# Reshaping a nanobody against a DUF7417 domain-containing protein

The target is a DUF7417 domain-containing protein, and the sequence used here may be just one domain of it.

Target sequence: MTDSIEADEAPPKRHMTTLEACLICEGEKEADEATVLEAWAYLIRTGVVWSLQGFYGRTAADLIEGGTISRDGKVLV

The binder is a nanobody of 122 residues, numbered sequentially along the chain instead of by an antibody scheme.

Starting nanobody: QVQLQESGGGSVQAGGSLKLSCAASGRTDLINVMGWFRQAPGQDREFVATILRDGDTYYADSVKGRFTISRDNAKNTGYLQMNSLKPEDTAVYYCAASISGPSRREEFWLYWGQGTQVTVSS

Folding the sequences together gives this model.
């Protein structure tokens, strides 16, 4: 990953970590709506969301069923 | 986008009761937690209560035993039953909601109503 390839076109949230996503999703790190949605999308995309506490799985299922995030972890507007 | 609209505010004598409602609309699948904050004149906004989609509840110490938060997920509406009201409960009450887990800190809540006034006279 270099700073010149796709840097201007890459979503800034491509560098989110699992720890950061969990903190955001638990309400322990301040983030705007777009970033909160990307944190949930990240956990869904990686599959981590299904192996965590039930809160995560229930919320992820609601977001997928409601059409907000796809089953493969893409934020849908 | 989620829109929240409070109702049920008003004036009441000390010892009385009020029930606030918060109707959510828009992308209500984004609402994992609902909560209430309040702000008295000249003070910071204060956490009152929160309820998760699964029904778990949390309260500020100042309201425990007097206030009850509930929600009807099918109607996308939250409620705050306020009993044994005191003059110090006088404030603008704000409904809040978020995708994230609950927090006592207002900056971690994504969606806010415009507030409803509650006035408790002695």
């Amino acid at each position: 990953m270099t700073d010149s390839i796709e840097a201007d076109e890459a979503p800034p949230k491509r560098h989110m970590t699992t720890l950061e996503a969990c903190l955001i999703c638990e309400g322990e790190k301040e983030a705007d709506e777009a970033t909160v949605l990307e944190a949930w999308a990240y956990l869904i995309r990686t599959g981590v969301v299904w192996s965590l506490q039930g809160f995560y799985g229930r919320t992820a299922a609601d977001l997928i069923e409601g059409g907000t995030i796809s089953r493969d972890g893409k934020v849908l507007v | 986008q989620v829109q929240l609209q409070e109702s049920g505010g008003g004036s009441v004598q000390a010892g009385g009761s009020l029930k606030l409602s918060c109707a959510a609309s828009g992308r209500t699948d984004l609402i994992n937690v609902m909560g209430w904050f309040r702000q008295a004149p000249g003070q910071d906004r204060e956490f009152v209560a929160t309820i998760l989609r699964d029904g778990d509840t949390y309260y500020a110490d100042s309201v425990k035993g007097r206030f009850t938060i509930s929600r009807d997920n099918a109607k996308n509406t939250g409620y705050l039953q306020m009993n044994s009201l005191k003059p110090e409960d006088t404030a603008v009450y704000y409904c809040a909601a978020s995708i994230s887990g609950p927090s006592r800190r207002e900056e971690f809540w994504l969606y806010w109503g415009q507030g409803t006034q509650v006035t408790v006279s002695s």

The target's site is part helix and part loop. It includes the largely acidic stretch from I24 to E33, the hydrophobic V36, L37 and W40, residues between Q53 and T68, and the end of the chain.

Every structure and outcome here is predicted, and none has been measured. Each step mutates the incumbent, the best nanobody so far, and is judged against it.

## Step 1: S103D

S103D adds a negative charge to CDR3. The starting nanobody cannot be placed reliably on the target, so S103 has no known partners.

The mutation is computed to be unfavorable and is dropped. The variant's placement is also uncertain, leaving no contacts to explain the result.

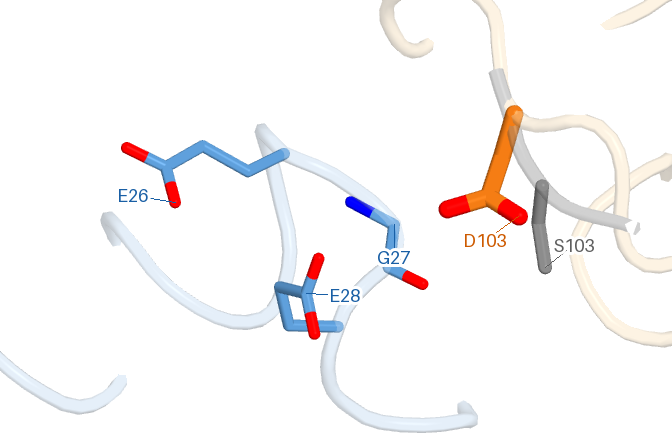
S103D with target E26, G27 and E28, showing the old side chain in gray, the new one in orange and target residues in blue. Throughout, dashed lines are the polar contacts of just the one model drawn; a bond that most other predictions lack is treated as absent in the text.

## Step 2: L30R

L30R replaces a CDR1 leucine, whose contacts are likewise unknown, with a long, positively charged side chain.

The variant is a better predicted binder and becomes the incumbent. It takes a defined position, with R30 forming a salt bridge to target E33 and a hydrogen bond to target T68. Leucine can make neither interaction, so they probably help anchor the nanobody.

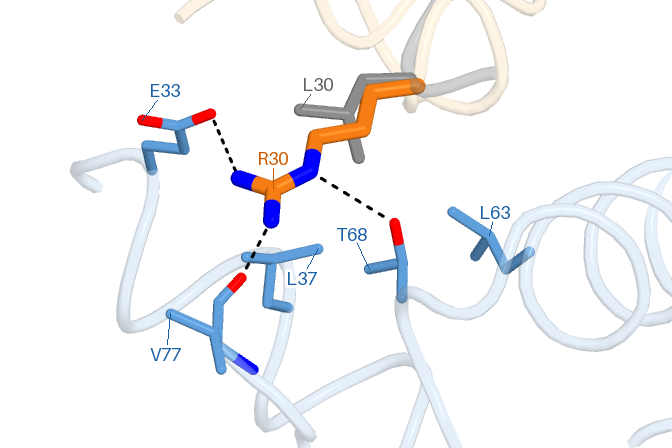
L30R with target E33, L37, L63 and T68.

## Step 3: S100V

In CDR3, S100 hydrogen-bonds to the backbone of target I24 and rests against target C25. S100V makes it branched and nonpolar.

This comes out far behind in the prediction and is discarded. No dependable binding mode remains. Valine lacks the hydroxyl and may crowd the target's backbone.

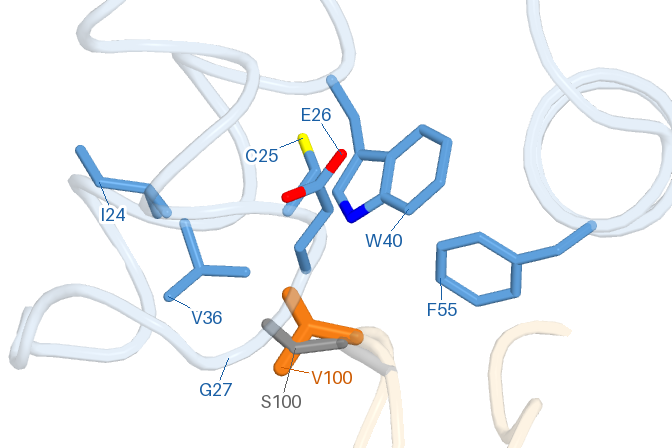
S100V overlaid on the incumbent's pose, with target I24, C25, E26 and W40.

## Step 4: L110P

L110P puts proline in place of a CDR3 leucine that lies against target E33 and V36.

The variant is predicted to bind much more weakly, so L110 stays. The complex becomes uncertain. Proline probably gives up the leucine's hydrophobic reach, and its ring may distort the loop.

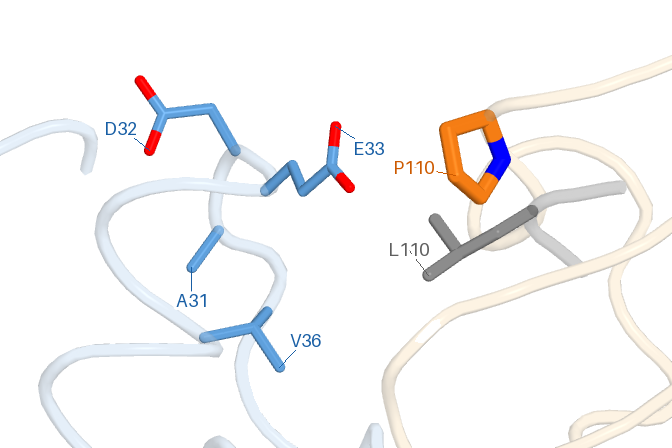
L110P with target A31, D32, E33 and V36.

## Step 5: F108W

F108, in CDR3, lies along the target loop of G27, E28, K29 and E30. F108W enlarges its ring system.

The result is a poorer predicted binder, and it is set aside. It has no clear placement, perhaps because the broad, rigid indole fits this loop badly.

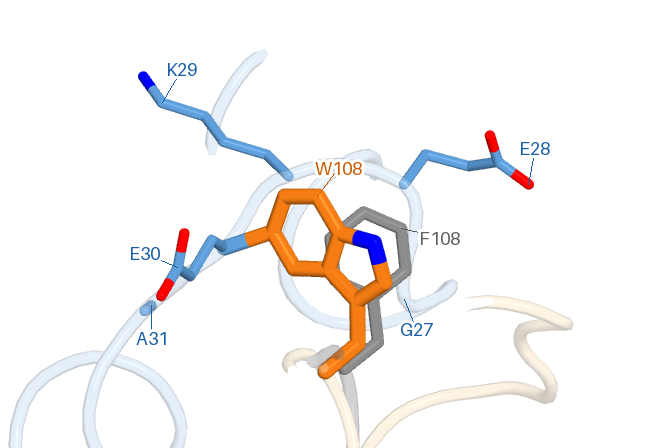
F108W with the target loop from G27 to A31.

## Step 6: Y111F

Y111 of CDR3 both touches and hydrogen-bonds to target E33. Y111F removes only its hydroxyl.

The prediction puts this variant behind, and tyrosine is retained. The binding geometry is no longer well defined, suggesting that the ring alone is insufficient and the hydrogen bond matters.

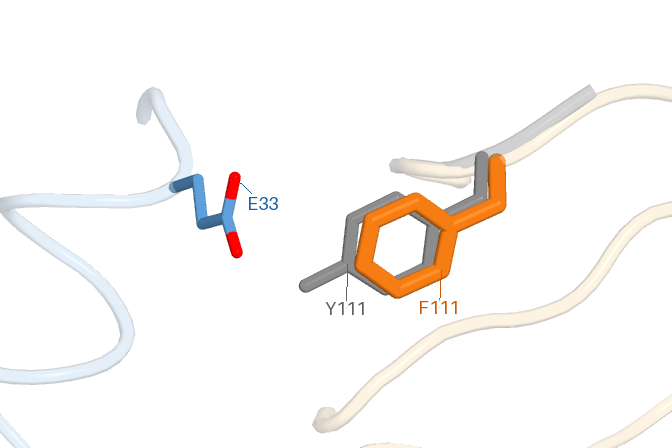
Y111F with target E33.

## Step 7: I99G

I99G strips the side chain from a CDR3 residue that nestles against target V36, L37 and W40.

The mutation is computed to be strongly unfavorable and is rejected. The nanobody loses its defined position, probably because glycine leaves the hydrophobic patch uncovered and loosens the loop.

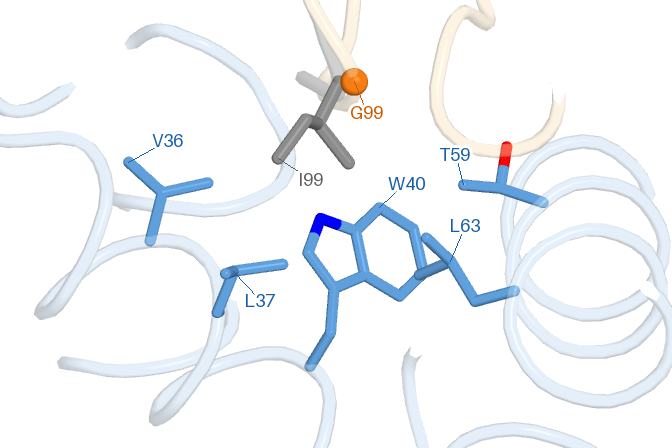
I99G overlaid on the incumbent's pose, with target V36, L37, W40 and L63.

## Step 8: R53G

In CDR2, R53 leans on target D62 and forms a salt bridge with it. R53G removes both its charge and its reach.

Predicted binding is weaker, so the incumbent stands. The variant cannot be placed with confidence, and losing the charge pair is the likely cause.

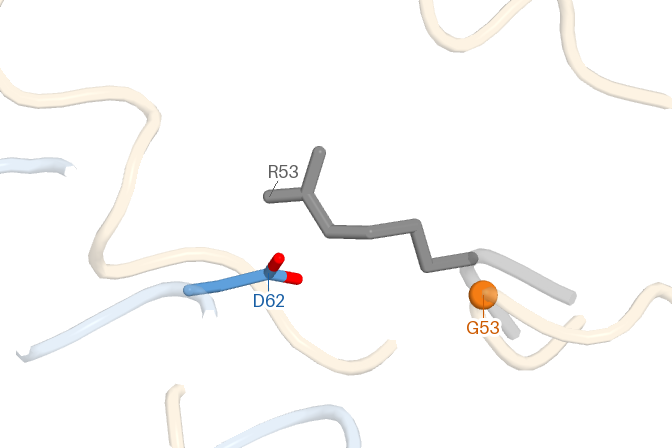
R53G with target D62.

## Step 9: S100M

S100M puts a long, flexible side chain where serine meets target C25 and hydrogen-bonds to the I24 backbone.

This is a far poorer predicted binder and goes no further. Its placement is unresolved. Methionine and valine differ in shape, but both are larger than serine and lack its hydroxyl, so this spot seems to suit a small polar residue.

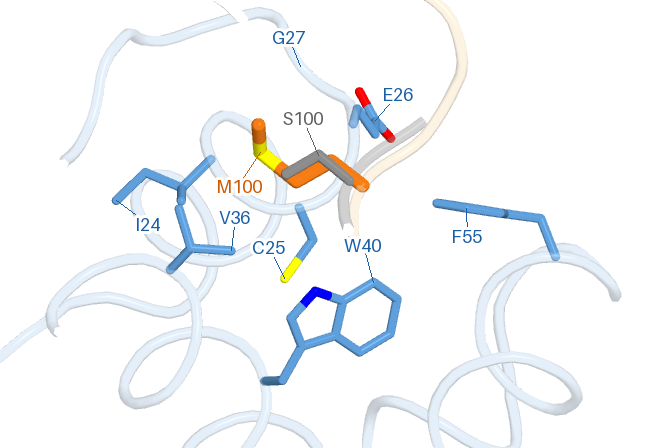
S100M overlaid on the incumbent's pose, with target I24, C25, E26 and W40.

## Step 10: I99A

I99A leaves a methyl group where isoleucine contacts target V36, L37 and W40.

The variant falls far behind in the prediction, and I99 is kept. Again no reliable complex emerges. Since alanine is less flexible than glycine, the missing hydrophobic bulk is the simpler explanation for both results.

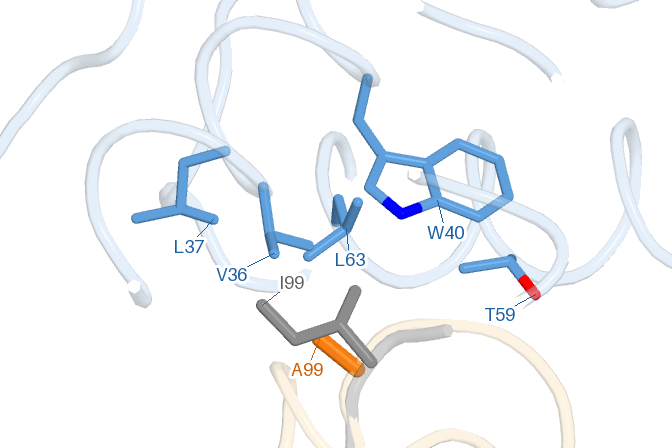
I99A overlaid on the incumbent's pose, with target V36, L37, W40 and L63.

## Step 11: F108M

F108M exchanges the ring lying along target G27 to E30 for an unbranched chain.

The mutation is computed to be favorable and joins L30R in the incumbent. M108 touches the same target residues, while the nanobody's N32 loses contact with target F55. The contacts alone do not explain the gain, though methionine may follow the loop more easily than rigid phenylalanine or tryptophan.

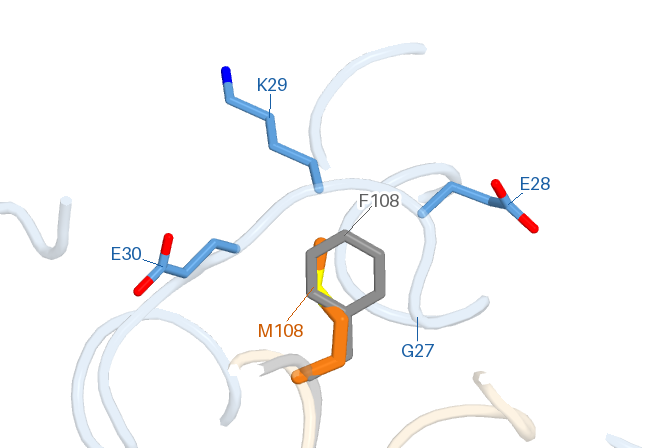
F108M with target G27, E28, K29 and E30.

## Step 12: R30N

R30N puts a shorter, neutral residue in place of the arginine that bridges target E33 and T68.

The variant is predicted to bind more weakly, so R30 remains. N30 keeps the hydrogen bond to T68 but loses the salt bridge. Elsewhere, nanobody R27 meets target V77 and nanobody N32 regains target F55, apparently without compensating. This points to the charge pair as a key part of arginine's contribution.

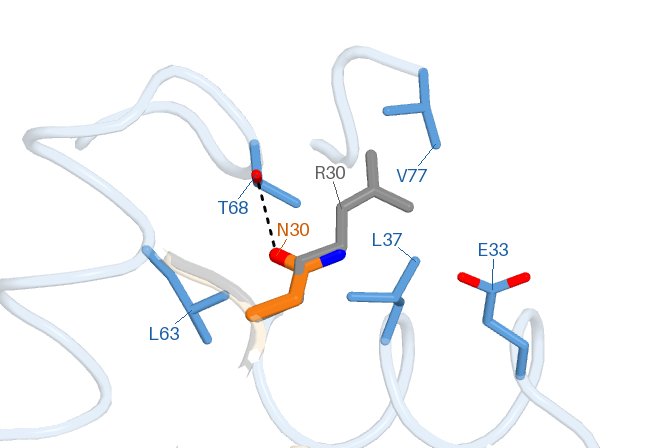
R30N with target E33, L37, L63 and T68.

## Step 13: G101K

G101 of CDR3 makes a backbone-to-backbone hydrogen bond with target C25. G101K adds a long, positive side chain.

It comes out ahead in the prediction and is carried forward. K101 keeps the backbone bond, lies against target E26 and F55, forms a salt bridge with E26 and hydrogen-bonds to target Q53. Nanobody N32 also returns to F55. Lysine probably suits this spot because its carbon chain covers surface while its tip reaches polar partners.

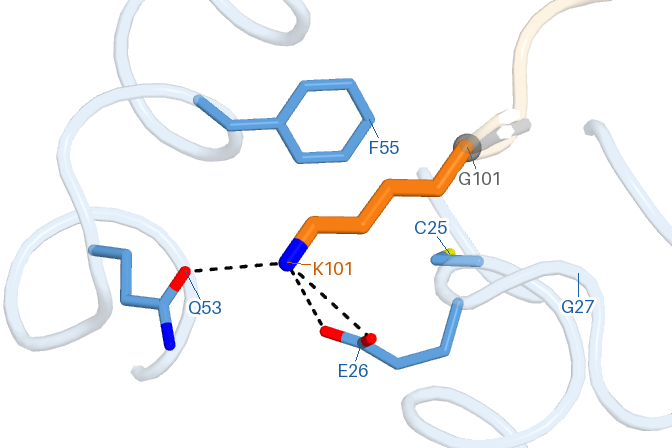
G101K with target C25, E26, Q53 and F55.

## Step 14: N32S

In CDR1, N32 touches target F55 and hydrogen-bonds to target T59. N32S shortens it.

The variant is predicted to bind more tightly and takes over as incumbent. S32 keeps the F55 contact but gives up the bond to T59, while the backbone of nanobody I99 gains a hydrogen bond to target W40. The smaller residue may let CDR3 settle more closely.

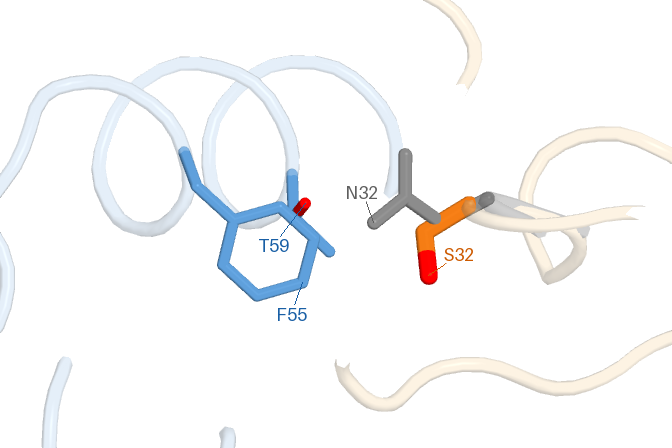
N32S with target F55 and T59.

## Step 15: Y111E

Y111E puts a carboxylate in place of the tyrosine that touches and hydrogen-bonds to target E33.

Predicted binding is much weaker, and the mutation is not kept. The complex is left undefined. Like phenylalanine, glutamate lacks the hydroxyl, but it also loses the ring and probably repels E33.

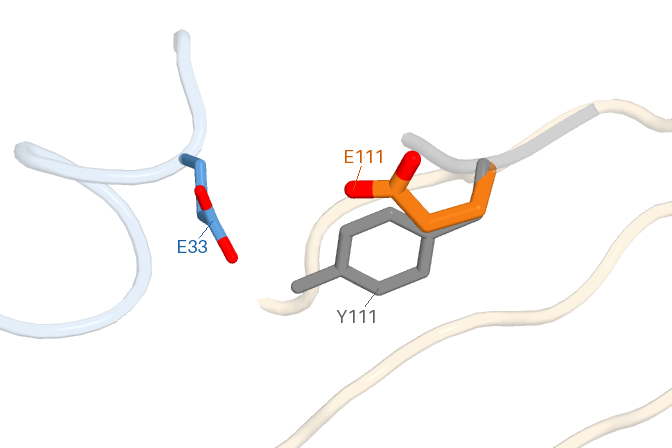
Y111E overlaid on the incumbent's pose, with target E33.

## Step 16: L110R

L110R brings a positive charge to the leucine position against target E33 and V36.

The mutation is computed to be highly unfavorable, leaving the incumbent unchanged. No trustworthy placement is found, despite the acidic neighbor. Together with the proline result, this suggests that leucine's nonpolar fit is what counts here.

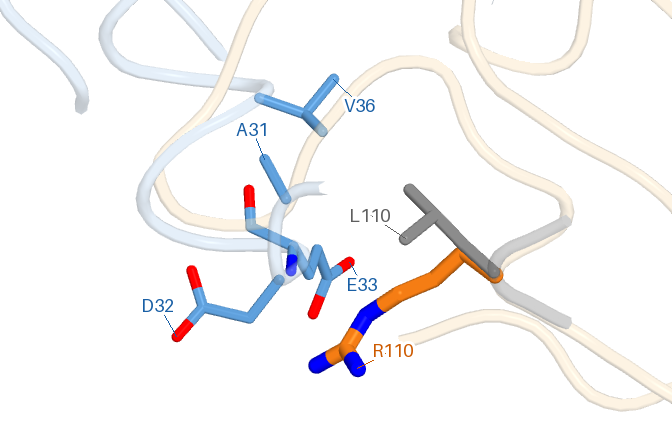
L110R overlaid on the incumbent's pose, with target A31, D32, E33 and V36.

## What this target wants

The best design overall is L30R/N32S/G101K/F108M. It is a far better predicted binder than the start, with a confidently modelled interface.

Final nanobody: QVQLQESGGGSVQAGGSLKLSCAASGRTDRISVMGWFRQAPGQDREFVATILRDGDTYYADSVKGRFTISRDNAKNTGYLQMNSLKPEDTAVYYCAASISKPSRREEMWLYWGQGTQVTVSS

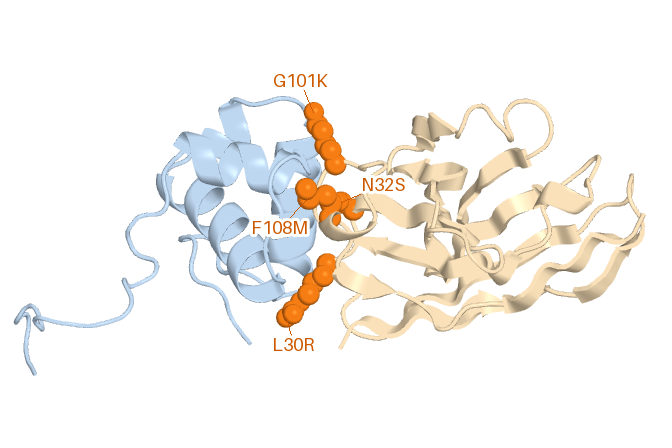
The final complex, with the target in pale blue, the nanobody in pale orange and the mutated side chains as orange spheres.

The predictions favor a hydrophobic center, with nanobody I99 against target V36, L37, W40 and L63, and nanobody L110 against target E33 and V36. Around it, they favor long positive side chains paired with the target's acids: R30 with E33, R53 with D62 and K101 with E26. Nanobody Y111 supplies a further hydrogen bond to target E33.

Small serines are preferred at nanobody positions 32 and 100, and flexible methionine at 108. The nanobody's R27 and D29 also meet target G66 and T68, its D54 pairs with target R58, and its E107 touches target E30, though these positions remain untested.

The predictions argue against shrinking I99, putting larger nonpolar residues at 100, using tryptophan at 108, removing the Y111 hydroxyl or neutralizing R30 or R53. They also disfavor acid at 111, and proline or arginine at 110. Positive charge seems to help on this acidic target where it reaches a partner without displacing a hydrophobic contact.